The target was an NAD(P)H-binding protein from Actinomycetes, or possibly one domain of it.

Target sequence: MDALAGRSIPVALMSSINVTRGSGAYANLMNWKRRGERILRASGAPLTIIRPGWFGSNEPRAILQQGDVQEYGSVAIEHVAQALIAGLEHPGYTVELFSGPGAPVADWGSAFGALRMDVPRALDGFADPATLPEASEPEPVRTALTRARALDRRDRRPST

Starting minibinder sequence: SFDDDKIYVAYIDKDANLVVIDADTGKTSKKPIDELKDELSDSRVLVYSKPDSTAYLPLFNGRLLAFRLKSGGEIEYEILH

Co-folded model of the target and the binder:
Amino acid sequence: MDALAGRSIPVALMSSINVTRGSGAYANLMNWKRRGERILRASGAPLTIIRPGWFGSNEPRAILQQGDVQEYGSVAIEHVAQALIAGLEHPGYTVELFSGPGAPVADWGSAFGALRMDVPRALDGFADPATLPEASEPEPVRTALTRARALDRRDRRPST
Amino acid sequence: SFDDDKIYVAYIDKDANLVVIDADTGKTSKKPIDELKDELSDSRVLVYSKPDSTAYLPLFNGRLLAFRLKSGGEIEYEILH
């Protein structure tokens, strides 16, 4: 019980590209990753979400995008680790990550600063396309969203 | 303090343990999560810096794993439904 007493700490979550897409061979896995993103955003945690492409690149530059626009691409695992660590210091972002040519990212703060921040506690990332509405999520997910929001409100409520 | 800035990595392994790793030292703490036995694992990984605070890891079926790493290496957790 005490372990749950309303402490939101900065976190970075590894998710995946394509979580906004509702079709394809991996749709079920992508749906559950999207649901986890939604629940964690709803909890009010200071949060950055990194959505890597497919592992296996050896290209030198981390490429940051938003909106789940690029359906295919690869990323160096070292870039994923770097982005997750930097994301702790830059909460409020949802970012797709690939690797490509060019000079390595020298300043992750500037790289995040060039992006758009999520609206706090929003259902989805700022730049995400329209996806499955909340009402169409399975009942366990809708219940979890309600609970996450209730816990967040409890933690923000003044003592009287 | 200096310890509040340490980087930790958390994930659920294939044996349904919550694994928490100190990214600087590699020191690893494991806690069996009996409620997740026989569930599919996935590659969601959480990174965070305040080990004495509660962290939240998303699970399948709309749940959150709330957990805390104590200074002695003990992990406490609760699954939020």
């Amino acid at each position: 019980m005490d372990a749950l007493a309303g402490r939101s700490i900065p976190v970075a979550l590894m998710s995946s590209i394509n979580v906004t897409r509702g079709s394809g061979a991996y749709a079920n896995l992508m749906n559950w990753k999207r649901r986890g993103e939604r629940i964690l955003r709803a909890s009010g945690a200071p949060l950055t979400i990194i959505r890597p492409g497919w592992f296996g690149s050896n290209e030198p530059r981390a490429i940051l995008q938003q909106g789940d626009v690029q359906e295919y691409g690869s990323v160096a695992i070292e870039h994923v680790a770097q982005a997750l660590i930097a994301g702790l210091e830059h909460p409020g972002y949802t970012v797709e990550l690939f690797s490509g040519p060019g000079a390595p990212v020298a300043d992750w703060g500037s790289a995040f600063g060039a992006l758009r921040m999520d609206v706090p506690r929003a259902l989805d990332g700022f730049a995400d396309p329209a996806t499955l509405p909340e009402a169409s999520e399975p009942e366990p997910v809708r219940t979890a969203l309600t609970r996450a929001r209730a816990l967040d409100r409890r933690d923000r409520r003044p003592s009287t | 303090s200096f310890d509040d800035d340490k980087i930790y990595v958390a994930y659920i392994d294939k044996d349904a343990n919550l694994v928490v790793i100190d990214a600087d030292t590699g020191k690893t703490s494991k806690k069996p999560i009996d409620e997740l036995k026989d569930e599919l694992s996935d590659s969601r990984v959480l990174v965070y810096s305040k080990p004495d605070s509660t962290a939240y890891l998303p699970l399948f079926n709309g749940r959150l794993l709330a957990f805390r790493l104590k200074s002695g290496g003990e992990i406490e957790y609760e699954i939020l439904h």

All structures and outcomes here were computed rather than measured, and real binding may differ.

The first candidate, L64F, changed a binder strand residue that lay against target I39. Built from the starting design, it was predicted to be the weaker binder. F64 still met I39, but the binder shifted and its Y56 reached target A3. The larger ring may have fitted only by displacing the binder.

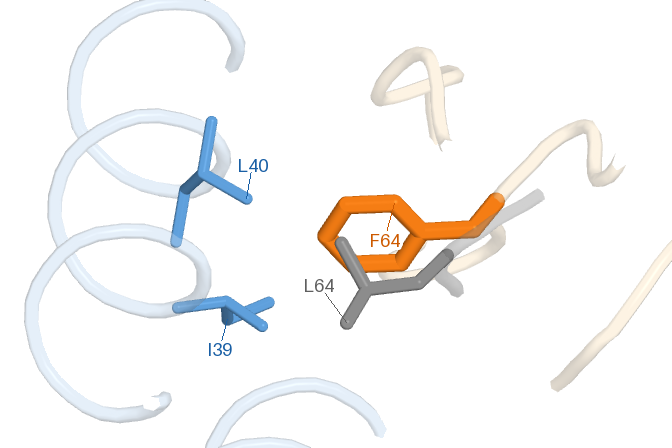
L64F beside target I39 and L40, with the old side chain in gray, the new one in orange and target residues in blue. Throughout, dashed lines are the polar contacts of just the one model drawn; the discussion ignores those that don't recur across predictions.

K50W replaced a binder loop lysine that rested on target I9. With this edit, the complex was expected to be far less stable, and no reliable binding arrangement emerged. Lysine can lay its flexible stem on a hydrophobic neighbor while keeping its charge in water, which a rigid tryptophan could not have imitated.

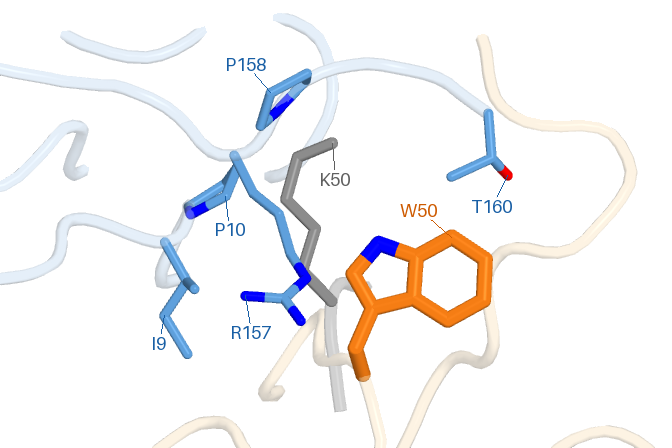
K50W with target I9, P10, R157, P158 and T160.

P58G edited a binder strand proline nestled against target L13, G36 and L40. With glycine installed, the binder was predicted to be greatly inferior, and it had no convincing placement on the target. Removing the ring probably emptied a snug hydrophobic site and loosened the backbone.

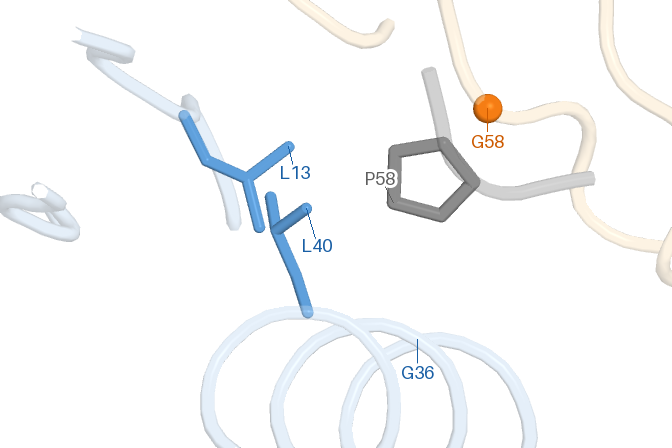
P58G with target L13, G36 and L40.

N61K changed a binder loop residue that only grazed target W32 and P140. The edit was predicted to enhance affinity. K61 remained just as peripheral, and binder K50 lost its contact with target I9, so the contacts did not explain the gain. The N61K candidate became the working design.

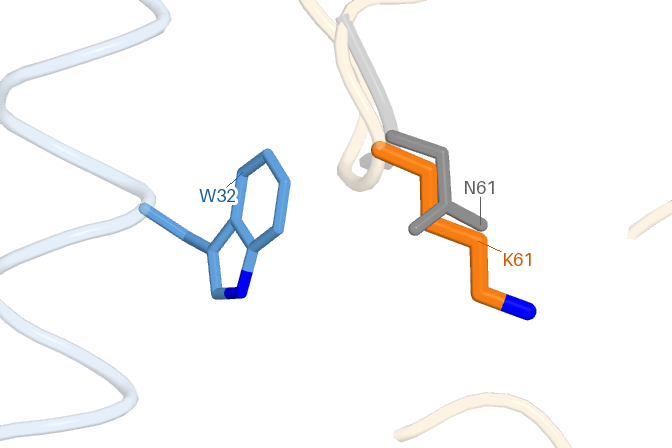
N61K near target W32.

H81F replaced the binder's terminal histidine, whose backbone hydrogen-bonded to target R147. This variant of the working design was predicted to be the stronger binder. F81 lay against target I39, A144, R147 and A148, a helical patch whose nonpolar side chains and arginine stem probably suited phenylalanine better than the more polar histidine. Binder L64 left target I39, while binder K50 regained target I9, Y56 met target S43, and T54 bonded to the backbone of target A5. H81F was carried forward alongside N61K.

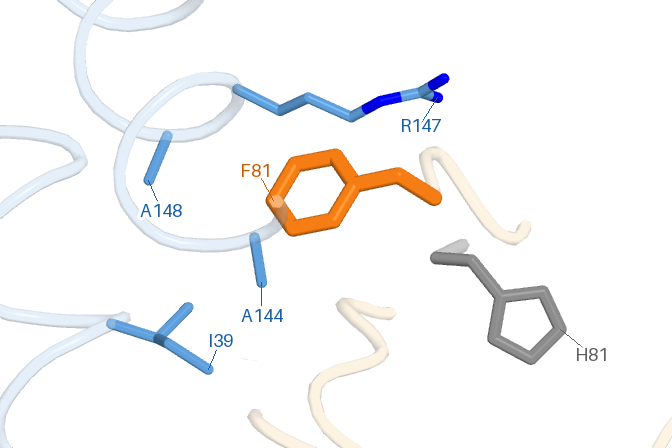
H81F with target I39, A144, R147 and A148.

A66L/E76D altered two binder strand residues that each brushed target L4. With both edits, the modelled complex was less stable. L66 packed against target M1 and L4, whereas D76 made no lasting contact. Binder I7 left target I85, and binder R44 and T54 lost hydrogen bonds to the target backbone. Those losses may have outweighed the added packing, though neither edit could be blamed alone.

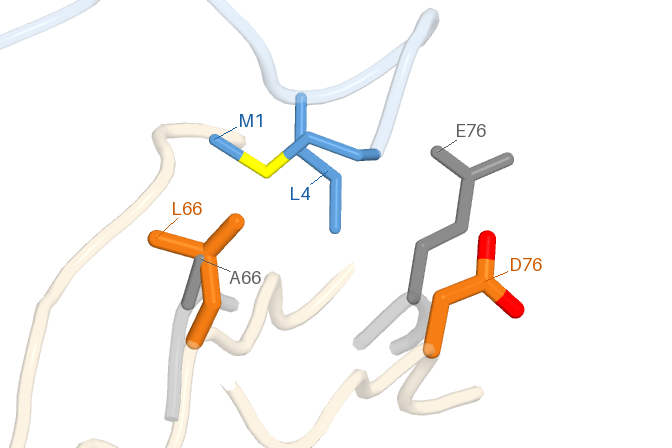
A66L/E76D with target M1 and L4.

V45F changed a binder strand valine that paired backbone to backbone with target M14 and also packed against it. The resulting binder was predicted to be far inferior. F45 kept both interactions, but binder Y56 lost target S43 and D155, and binder T54 lost its bond to target A5. The bulkier ring may have disturbed how the rest of the binder sat.

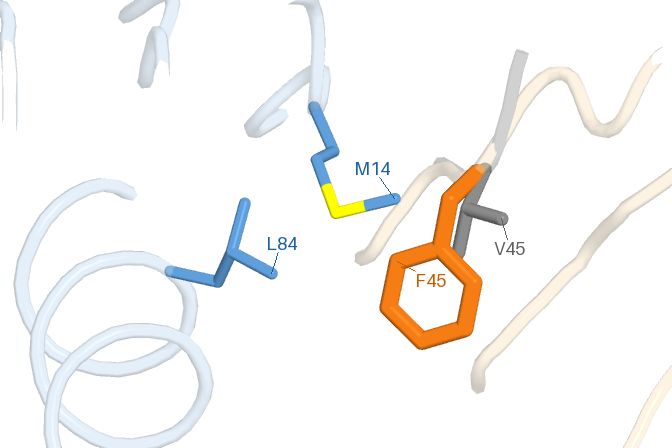
V45F with target M14 and L84.

F67L/F81D combined an edit at binder F67, which skimmed target L4, with one at binder F81, which covered target I39, A144, R147 and A148. The pair was predicted to reduce affinity sharply, and no dependable complex was found. A charged aspartate would be a poor match for that largely nonpolar patch, even with R147 nearby, but F67L could also have contributed.

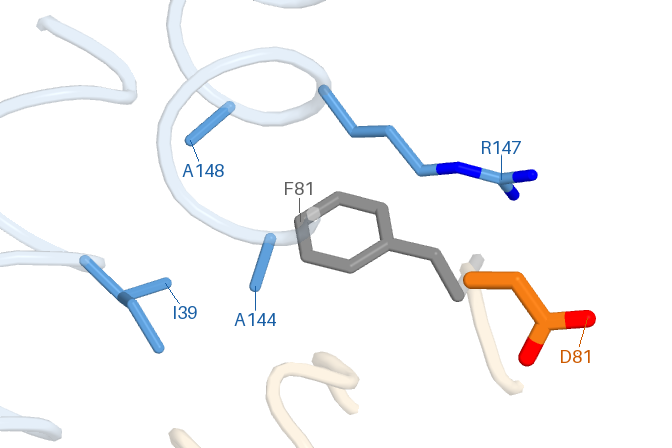
F81D with target I39, A144, R147 and A148, shown with the variant laid onto the earlier design's pose.

I7F enlarged a binder loop residue that sat on target I85 and L88. Compared with the working design, this candidate was predicted to bind more weakly. F7 kept only I85, and binder R44, R68 and E78 lost hydrogen bonds to the target backbone, although binder S43 gained one to target K33. A flat ring probably fitted this helix surface less well than branched isoleucine.

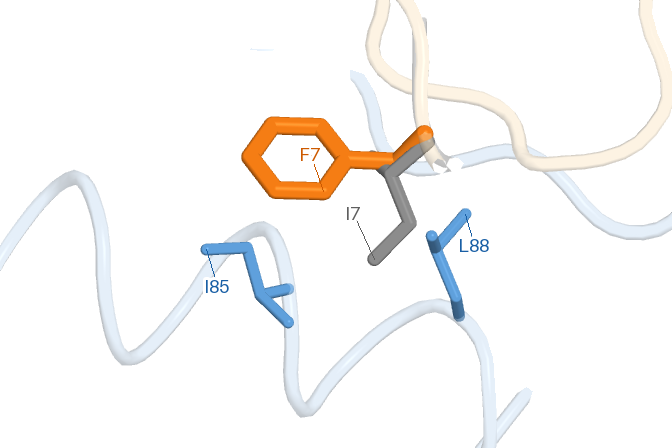
I7F with target I85 and L88.

E78M replaced a binder strand glutamate that touched target M1 and A3 and hydrogen-bonded to the backbone of target L4. The complex was expected to lose stability with this edit. M78 retained only M1, and binder T54 and R68 both lost their bonds to target A5. Methionine, lacking a carboxylate, probably could not hold the target's N-terminal stretch in the same way.

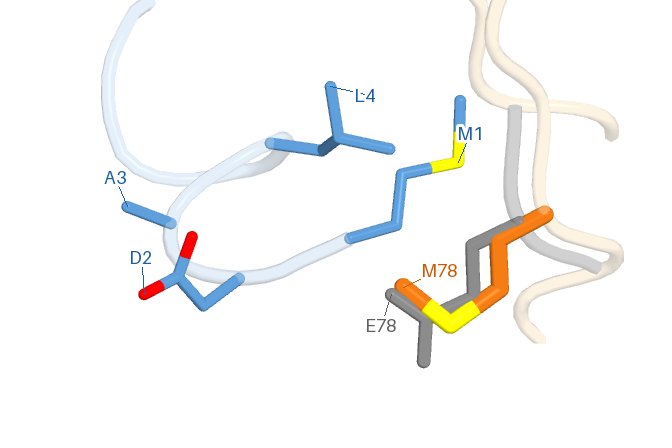
E78M with target M1, D2, A3 and L4.

R68L changed a binder strand arginine that hydrogen-bonded to the backbone of target A5. With leucine in place, the prediction was for an inferior binder. L68 packed against target L4 instead. Binder I7 left target I85, and binder R44 and T54 lost their bonds to target W32 and A5. The new hydrophobic contact apparently did not make up for what the long, charged side chain had provided.

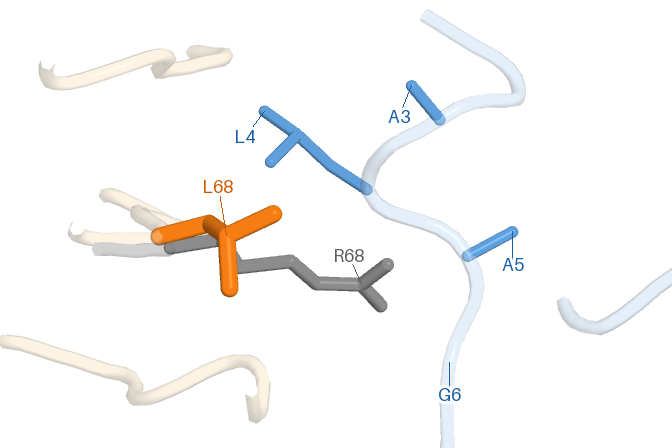
R68L with target A3, L4, A5 and G6.

P58Y returned to the binder proline seated against target L13, G36 and L40. This edit was computed to lower affinity greatly, leaving no trustworthy bound structure. Tyrosine was probably too large for a site so close to the target helix. Together with the glycine result, this suggested that proline's compact size or its backbone restraint was hard to replace.

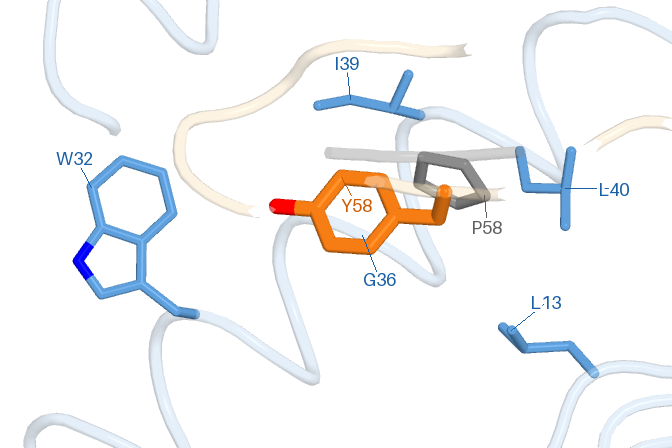
P58Y with target L13, W32, G36, I39 and L40.

R68Q offered a neutral polar side chain in place of the binder arginine bonded to the backbone of target A5. The candidate was predicted to bind more weakly than the working design. Q68 kept that hydrogen bond and added packing on target L4, yet binder I7 again left target I85. The bond alone was therefore not enough, and arginine's reach or charge, missing from both leucine and glutamine, may have mattered.

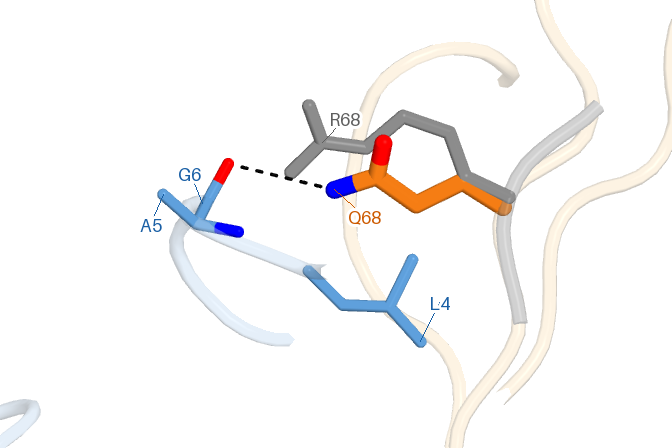
R68Q with target L4, A5 and G6.

D42F/Y56W changed binder D42, a loop residue without a persistent target contact, and binder Y56, a strand residue that touched target S8, S43 and L151 and hydrogen-bonded to target D155. With both edits, the complex was predicted to be more stable. F42 lay against target K33. W56 gave up the D155 bond but kept the packing, extended it to target R7 and A45, and bonded through its backbone to target S8.

Around them, binder E78 traded its bond to target L4 for a salt bridge with target R154, binder R68 switched from target A5 to A3, and binder F81 reached target L151. Broader aromatic coverage probably helped, though the credit could not be divided between the edits. Both joined the working design.

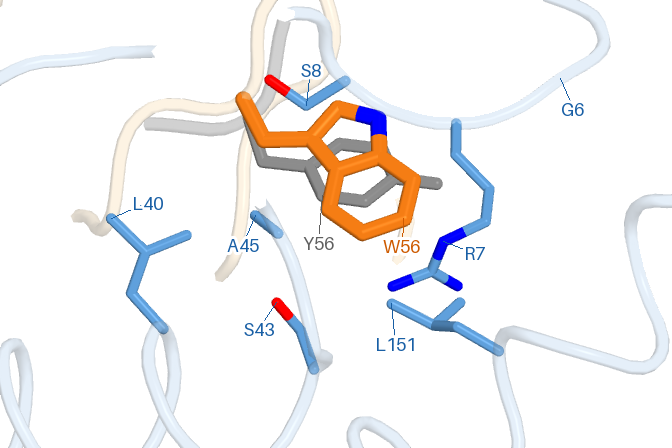
Y56W with target G6, R7, S8, L40, S43, A45 and L151.

Y48F/F81H removed the hydroxyl from binder Y48, a strand residue lying on target I9, and restored histidine at binder position 81, where phenylalanine covered target I39, A144, R147, A148 and L151. This binder was predicted to be markedly inferior. F48 still touched I9, but H81 only skimmed target T143 and R147, and binder W56 lost target R7 and S8. Uncovering the helical patch was a likely cause, in line with the earlier H81F gain, although Y48F was never tested alone.

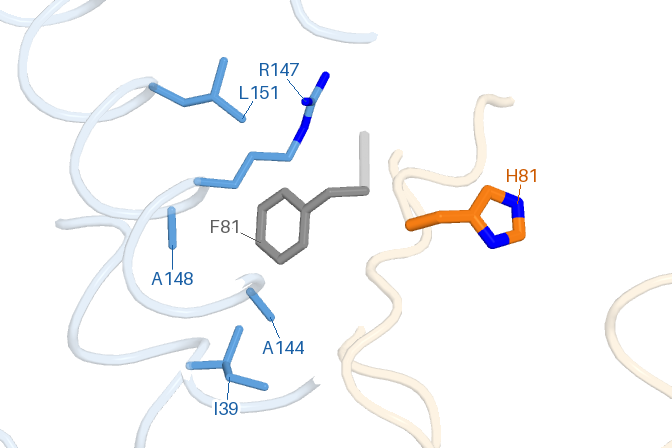
F81H with target I39, A144, R147, A148 and L151.

F67V shrank the binder strand residue that had only a glancing contact with target L4. The edit was predicted to cut affinity severely. V67 had no steady contact, binder T54 lost its backbone pairing with target I9, and binder W56 lost target R7 and its bond to target S8. So slight an original contact could hardly account for this. F67 may instead have supported the binder's own fold, which would also fit the F67L/F81D result.

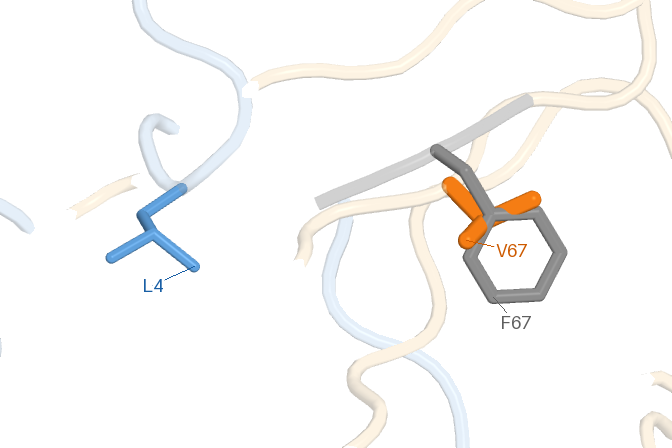
F67V near target L4.

L46Y edited a binder strand leucine that packed against target V11 and L13. This variant of the working design was predicted to be much the weaker binder. Y46 lost both partners and merely brushed target A12, while the salt bridge between binder E78 and target R154 disappeared. The longer side chain with its polar tip probably could not settle onto the hydrophobic face of the target strand.

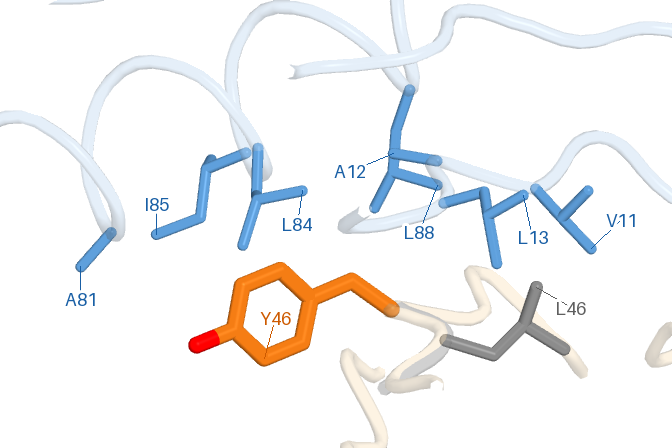
L46Y with target V11, A12, L13, A81, L84, I85 and L88.

The best design overall carried D42F/Y56W/N61K/H81F. It was predicted to bind far better than the starting design, with a confidently modelled interface.

Final sequence: SFDDDKIYVAYIDKDANLVVIDADTGKTSKKPIDELKDELSFSRVLVYSKPDSTAWLPLFKGRLLAFRLKSGGEIEYEILF

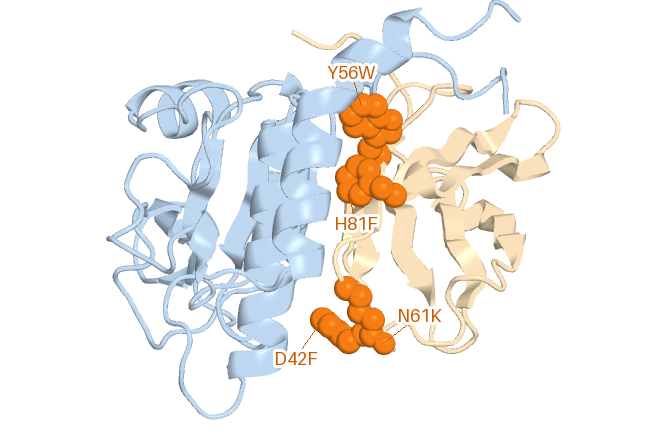
The whole final complex, with the target in pale blue, the binder in pale orange and the side chains that differ from the start as orange spheres.

For this target, the predictions favored a binder strand paired with the target's own, with binder V45 and V47 bonding to the backbones of target M14 and A12. Around that pairing they favored modestly sized nonpolar side chains: binder V45 on target M14, L46 on target V11 and L13, I7 on target I85, and P58 against target L13, G36 and L40. Aromatic replacements at all of these positions were predicted to weaken binding, as were tryptophan at binder 50, phenylalanine at binder 64 and glycine at binder 58.

Large rings were favored where there was a broad surface to cover. The clearest case was phenylalanine at binder 81, on target I39, A144, R147, A148 and L151, where candidates with histidine or aspartate fared worse. Binder W56, between the target's N-terminal loop and helices, and binder F42, on target K33, were favored as a pair. The predictions also supported keeping binder R68 for the target's N-terminal backbone and binder E78, which ultimately paired with target R154, rather than exchanging them for neutral residues. Finally, they favored retaining F67 and choosing lysine at binder 61, even though neither had much contact with the target.